The surface we are looking at belongs to a BolA family transcriptional regulator from a Marinimicrobia bacterium. The binder, a nanobody, covers a patch of strands together with the helix and loop at the target's C-terminal end.

Here is the target: MLDQIEKQIRANLDVSHFEIRDDSEMHSGHSGNSSGGGHFTALIVSADFHGLPLLKRHRLVYHALGDLMGGSIHAFSMKTLTPDEIDSD

And here is the starting nanobody: QVQLQESGGGLVQPGGSLRLSCAASGFNSNTLGMSWVRQAPGEGREWVSSISFFFGNTYYADSVKGRFTIARDNVKNTLYLLMDSLKSDDTAVYYCARLSLGGRSSISWGQGTQVTVSS

The two are predicted to dock like this:
Amino acid sequence: MLDQIEKQIRANLDVSHFEIRDDSEMHSGHSGNSSGGGHFTALIVSADFHGLPLLKRHRLVYHALGDLMGGSIHAFSMKTLTPDEIDSD
Amino acid sequence: QVQLQESGGGLVQPGGSLRLSCAASGFNSNTLGMSWVRQAPGEGREWVSSISFFFGNTYYADSVKGRFTIARDNVKNTLYLLMDSLKSDDTAVYYCARLSLGGRSSISWGQGTQVTVSS
């Protein structure tokens, strides 16, 4: 599942760095999360975020995930950075 | 600014162990992580291991997998490299560095610490 998410994002965004963690067990300890979809947290570094406020960066990622959102992915938490934001002093 | 100081190197026999330390300061919240790299005499720098700060994931070169362990103490801002089952091919100056995009670790470097594995 994690590999599929990375492939989908890289197919749609120019990704310089990507990390993802499956957080589903942290959020599905009770029956309240019985939908079968997972919760994921990711760090995404992409030049495509340049000039975009946070909300628009998140929209790009949701668009890239496409049909995975609401199916295999119940929730997707993210930190979205440009390459320039990484290489600070 | 980022400041790095390596220590813990020395002379050991093959099969021996060492723990390297890297005292680090000046990192910001957007720093991806840290790496160990090494340079043998007459050779280029070789990436050894990295640790990301976001999730704490660790990565190793094939030449050191199963023998070396990278670790970080966030409270002390100290990076460690635990080296076991050392071989003569591990002889090098070891540097810690800030992890940069594309896996390059050349943005900031310490002075290095010498590791010599010799019978």

Every structure and binding change here is computed by a model, and none is measured. Residues are numbered sequentially along each chain, with no antibody numbering scheme. Each round makes a substitution in the best binder so far, which I call the incumbent.

## Round 1: Leu32

With glutamine in place of Leu32, in CDR1, predicted binding is far weaker than the incumbent's. Leucine rests against the target's His17 and Ile86, whereas the variant cannot be placed reliably. A polar amide probably suits this partly greasy spot poorly.

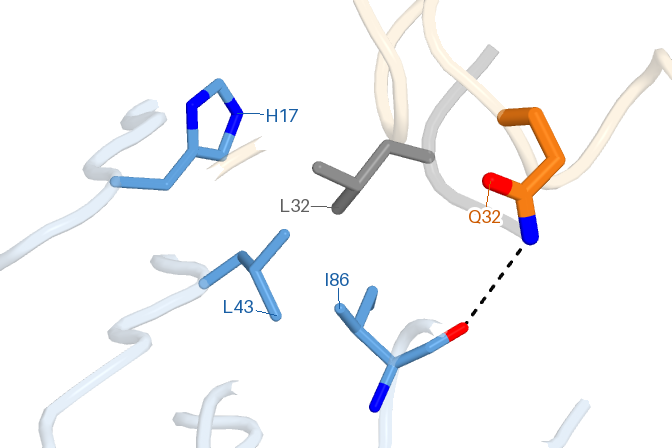
Glutamine (orange) in place of Leu32 (gray), with the target's His17, Leu43 and Ile86 in blue. The close-ups each come from a single predicted structure, whose polar contacts are dashed; the text counts only contacts that most of the models share.

## Round 2: Asn30

The predicted interface with glutamine in place of Asn30, also in CDR1, is worse. Asparagine touches the target's Leu81 and Glu85 and hydrogen-bonds to the latter's backbone. The variant has no dependable pose; perhaps the extra methylene carries the amide past its partner.

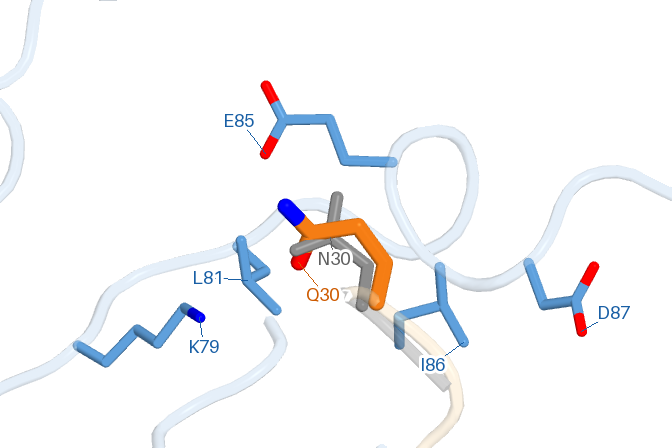
Glutamine in place of Asn30, near target Leu81 and Glu85.

## Round 3: Phe55

For modelled binding, serine in place of Phe55, in CDR2, is highly detrimental. The ring lies across the target's strand residues Glu19, Ile20, Arg21 and Thr41. Even charged residues offer carbon to pack against, and serine presumably covers too little, though its placement is uncertain.

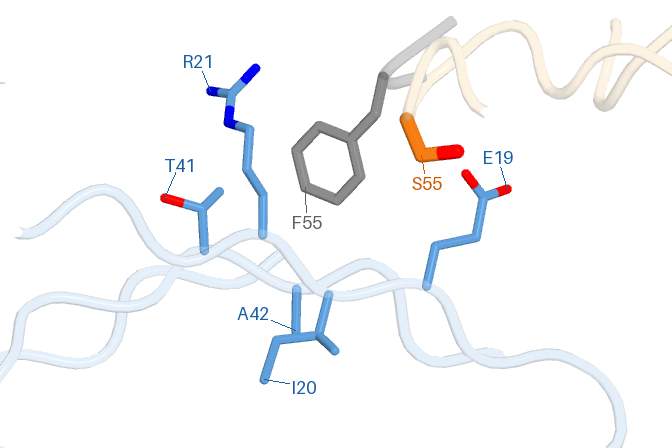
Serine in place of Phe55, overlaid on the earlier pose near target Glu19 and Arg21.

## Round 4: Phe55

With aspartate in place of Phe55, predicted binding falls steeply. You might imagine a salt bridge to the target's Arg21, but no convincing pose emerges. The ring's packing is gone, and the target's Glu19 may repel the new charge.

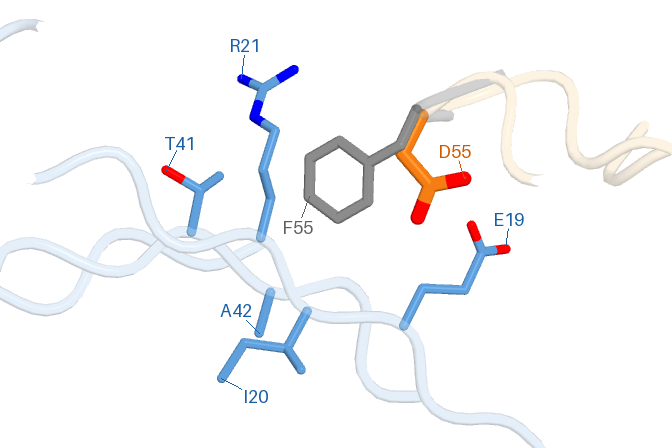
Aspartate in place of Phe55, overlaid on the earlier pose near target Glu19 and Arg21.

## Round 5: Leu32

Isoleucine in place of Leu32 is predicted to lower affinity greatly. Leucine's fit against the target's His17 and Ile86 gives way to an uncertain arrangement. These side chains are isomers, so shape seems to matter beyond greasiness.

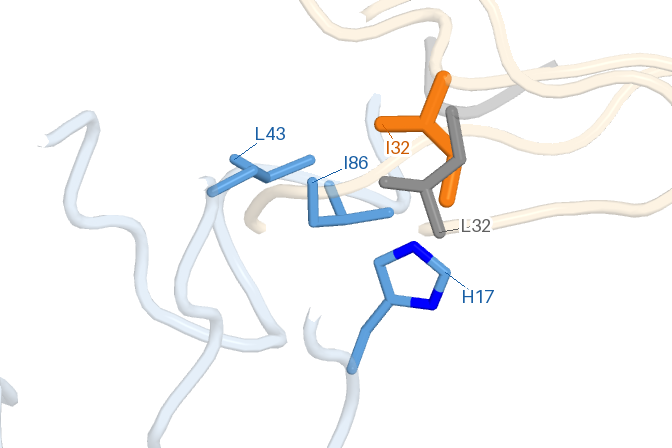
Isoleucine in place of Leu32, overlaid on the earlier pose near target His17 and Ile86.

## Round 6: Asn28

Computed binding strength with threonine in place of Asn28, in CDR1, seems level with the incumbent's. Neither residue keeps a steady hold on the target, which may explain the tie. Asparagine stays.

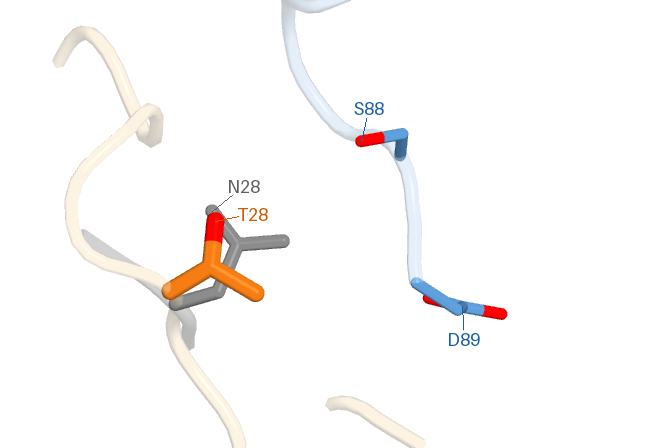
Threonine in place of Asn28, with target Ser88 and Asp89.

## Round 7: Phe54

With leucine in place of Phe54, in CDR2, the predicted interface is far worse. Phenylalanine sits on the target's Thr41, Ala42, Leu43 and Lys79, while the variant settles nowhere convincingly. A flat ring may cover these strands better. The starting design remains our incumbent.

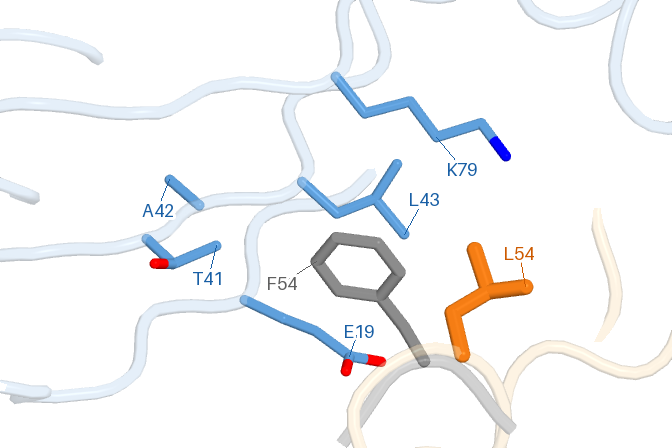
Leucine in place of Phe54, near target Thr41, Leu43 and Lys79.

## Round 8: Ser52

As far as predicted binding goes, histidine in place of Ser52, in CDR2, is beneficial. Serine hydrogen-bonds to the target's Glu19; histidine keeps that bond and also leans against the glutamate. The added packing plausibly explains the gain, and we carry His52 forward.

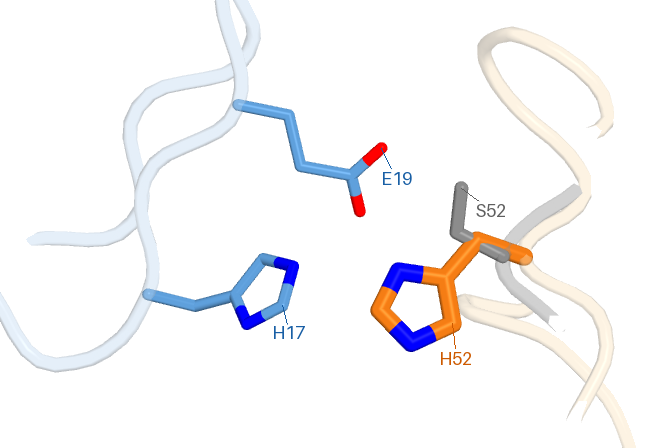
Histidine in place of Ser52, near target His17 and Glu19.

## Round 9: Leu101

With serine in place of Leu101, in CDR3, modelled binding rises. Leucine touches the target's Ser16, Pro83 and Ile86. Serine gives up Ser16 but hydrogen-bonds to the target's Asp87 through both backbone and side chain, probably a better match for this acidic stretch.

Elsewhere, the binder's Asn28 gains hydrogen bonds to the target backbone at Glu85 and Ser88, while the binder's Arg98 loses its packing and salt bridge with Asp87. Ser101 joins the incumbent.

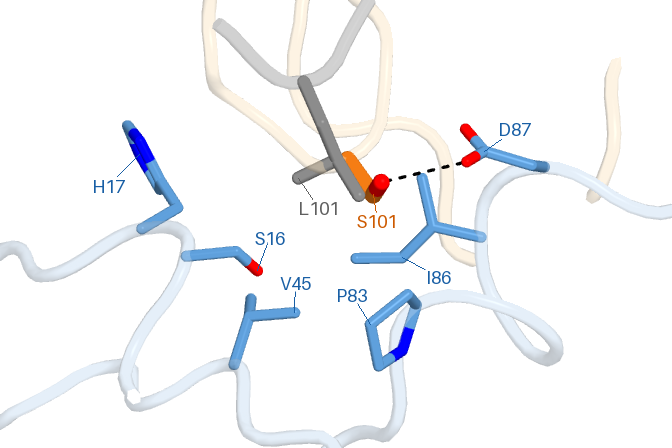
Serine in place of Leu101, near target Pro83, Ile86 and Asp87.

## Round 10: Phe55

Tryptophan in place of Phe55 is expected to lower affinity sharply. Phenylalanine fits over the target's Glu19, Ile20, Arg21 and Thr41, but the larger ring yields no trustworthy pose. Being aromatic is apparently not enough.

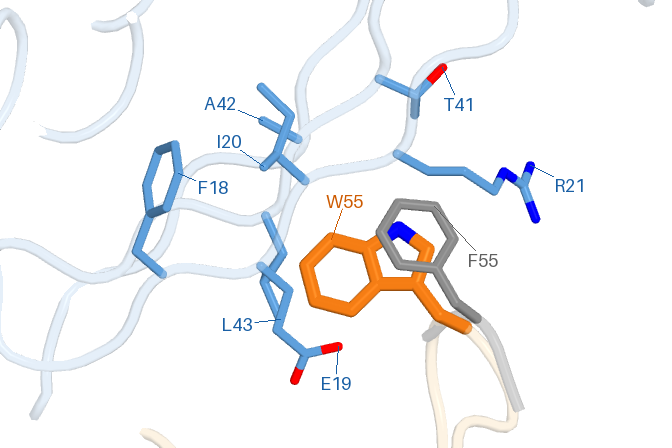
Tryptophan in place of Phe55, overlaid on the earlier pose near target Glu19, Arg21 and Thr41.

## Round 11: Leu32

Predicted binding with valine in place of Leu32 is far below the incumbent's. The pose is unresolved, but valine may fall short of the target's His17 and Ile86. Like isoleucine, it also branches close to the backbone, which could be awkward here.

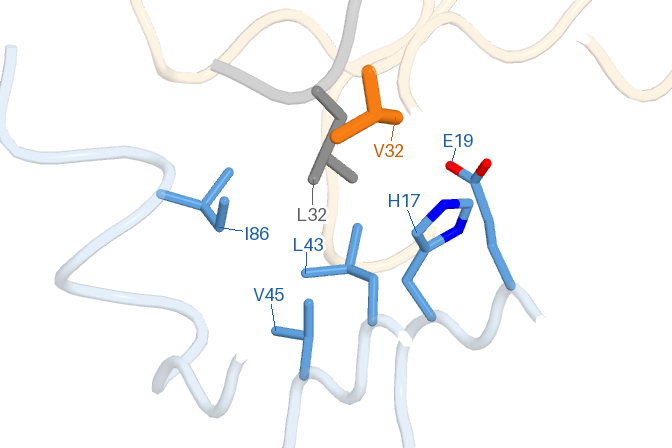
Valine in place of Leu32, near target His17, Val45 and Ile86.

## Round 12: Ser101

The computed interface with tyrosine in place of Ser101 is far worse. Tyrosine presses against the target's Ser16, Pro83, Ile86 and Asp87, but the hydrogen bonds to Asp87 vanish, and the binder's Asn30 loses touch with Ile86. Extra bulk seems a poor trade for those bonds.

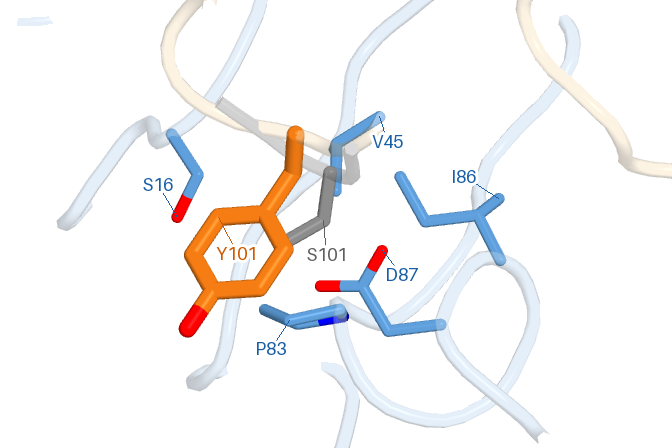
Tyrosine in place of Ser101, near target Ser16, Pro83 and Asp87.

## Round 13: Phe54

Leucine in place of Phe54, now alongside His52 and Ser101, is again very detrimental to predicted binding. The ring's seat on the target's Thr41, Ala42, Leu43 and Lys79 shrinks to a graze of Glu19 and Leu43, suggesting that lost coverage is the cost.

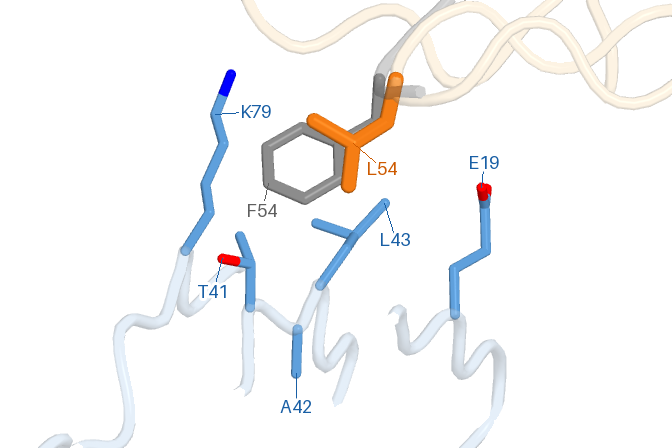
Leucine in place of Phe54, near target Glu19 and Leu43.

## Round 14: Asn28

With threonine in place of Asn28 in the present incumbent, predicted binding stays level. The hydrogen bonds to the target backbone at Glu85 and Ser88 disappear. Meanwhile, the backbone of binder Ser29 bonds to target Lys79, and binder Asn30 shifts its packing from target Ile86 to Glu85. These changes may cancel, and we keep asparagine.

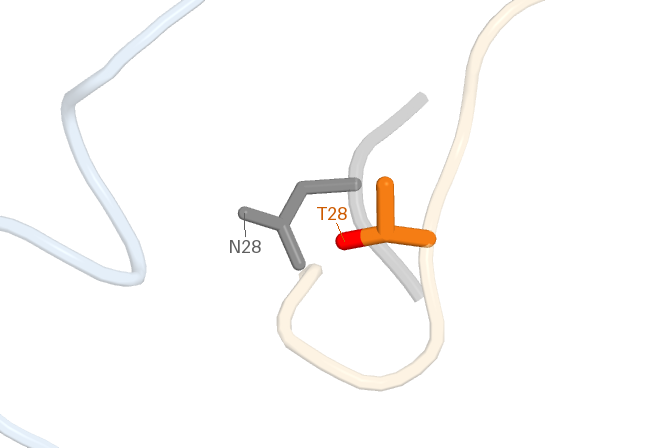
Threonine in place of Asn28, with the old binder overlaid on the new pose.

## Round 15: Gly102

Asparagine in place of Gly102, in CDR3, is predicted to enhance affinity. Glycine only brushes the target's Ser16, whereas asparagine's backbone hydrogen-bonds to the target's His17. The binder's Leu32 also reaches target Val45. Since the bond uses backbone, the side chain may help indirectly, by steadying the loop. Asn102 is carried forward.

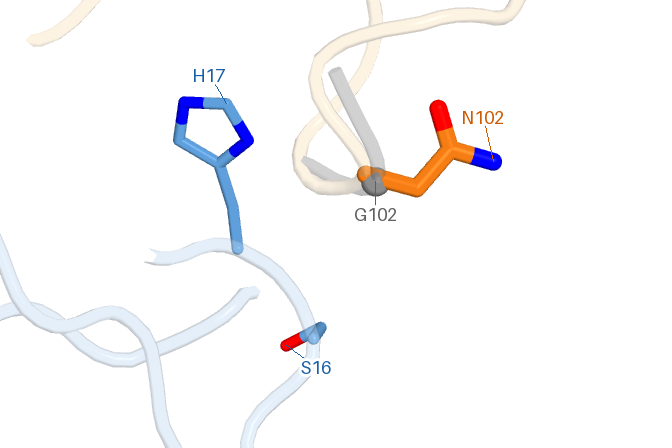
Asparagine in place of Gly102, near target Ser16 and His17.

## Round 16: Ser29

Modelled binding strength with glutamine in place of Ser29, in CDR1, seems about the same. In this incumbent serine makes no lasting contact with the target, and neither does the longer glutamine. Serine stays.

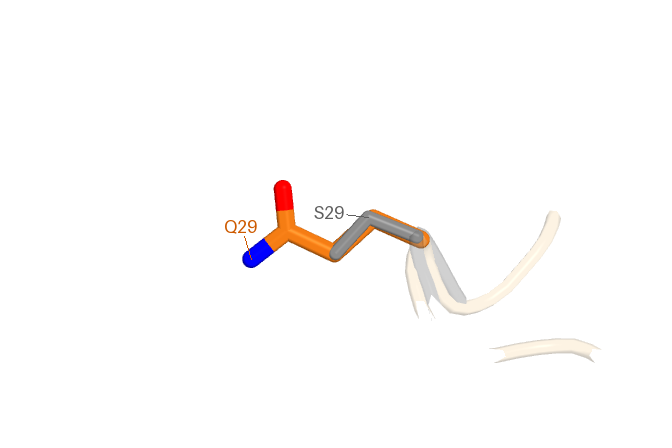
Glutamine in place of Ser29, with no target residue near enough to draw.

## Round 17: Phe54

The predicted interface with alanine in place of Phe54 is worse than the incumbent's. Where the ring spreads over the strands, the methyl group just skims the target's Glu19 and Leu43. The binder's His52 also loses its hydrogen bond to Glu19, so the ring may help position its neighbour.

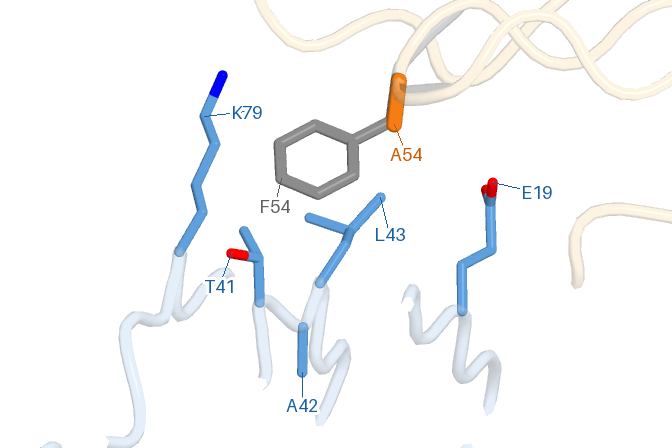
Alanine in place of Phe54, near target Glu19, Leu43 and Lys79.

## Round 18: Phe54

For computed binding, isoleucine in place of Phe54 is detrimental. It rests on the target's Glu19 and Leu43 but misses Thr41, Ala42 and Lys79, again pointing to lost coverage. The contacts do not explain why alanine and isoleucine cost less than leucine, which is compared with earlier incumbents.

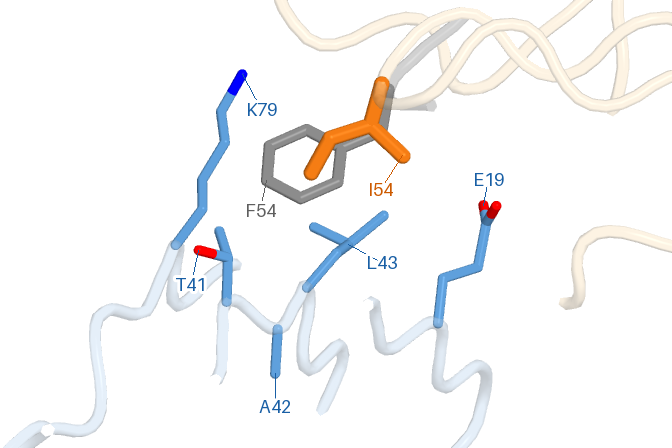
Isoleucine in place of Phe54, near target Glu19, Thr41 and Leu43.

## What this target wants

The best design carries histidine in place of Ser52, serine in place of Leu101 and asparagine in place of Gly102. Its interface is confidently modelled, and its predicted binding is far better than the starting design's.

Here is its sequence: QVQLQESGGGLVQPGGSLRLSCAASGFNSNTLGMSWVRQAPGEGREWVSSIHFFFGNTYYADSVKGRFTIARDNVKNTLYLLMDSLKSDDTAVYYCARLSSNGRSSISWGQGTQVTVSS

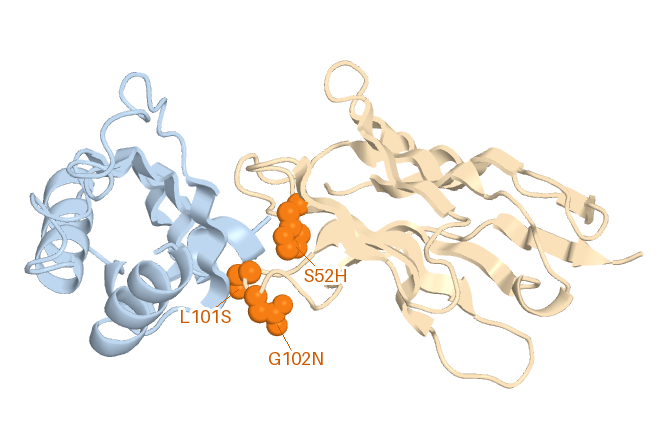
The final complex, target pale blue and binder pale orange, with binder His52, Ser101 and Asn102 as orange spheres.

The predictions favor a closely fitted hydrophobic core: the binder's Phe54 and Phe55 over the target's strands, and its Leu32 against target His17, Val45 and Ile86. Around that core they favor well-placed polar residues. On the binder, Asn30 bonds to the backbone of target Glu85, His52 both bonds to and packs against target Glu19, a small Ser101 engages target Asp87, and Asn102 offers its backbone to target His17. The binder's Arg98 and Ile107, never varied, add a salt bridge to target Asp89 and packing against target Asp87, respectively.

Binder positions 28 and 29 tolerate the substitutions tried. What the predictions disfavor is lengthening Asn30, putting a bulky side chain at 101, or replacing Leu32, Phe54 or Phe55, even with a close chemical relative.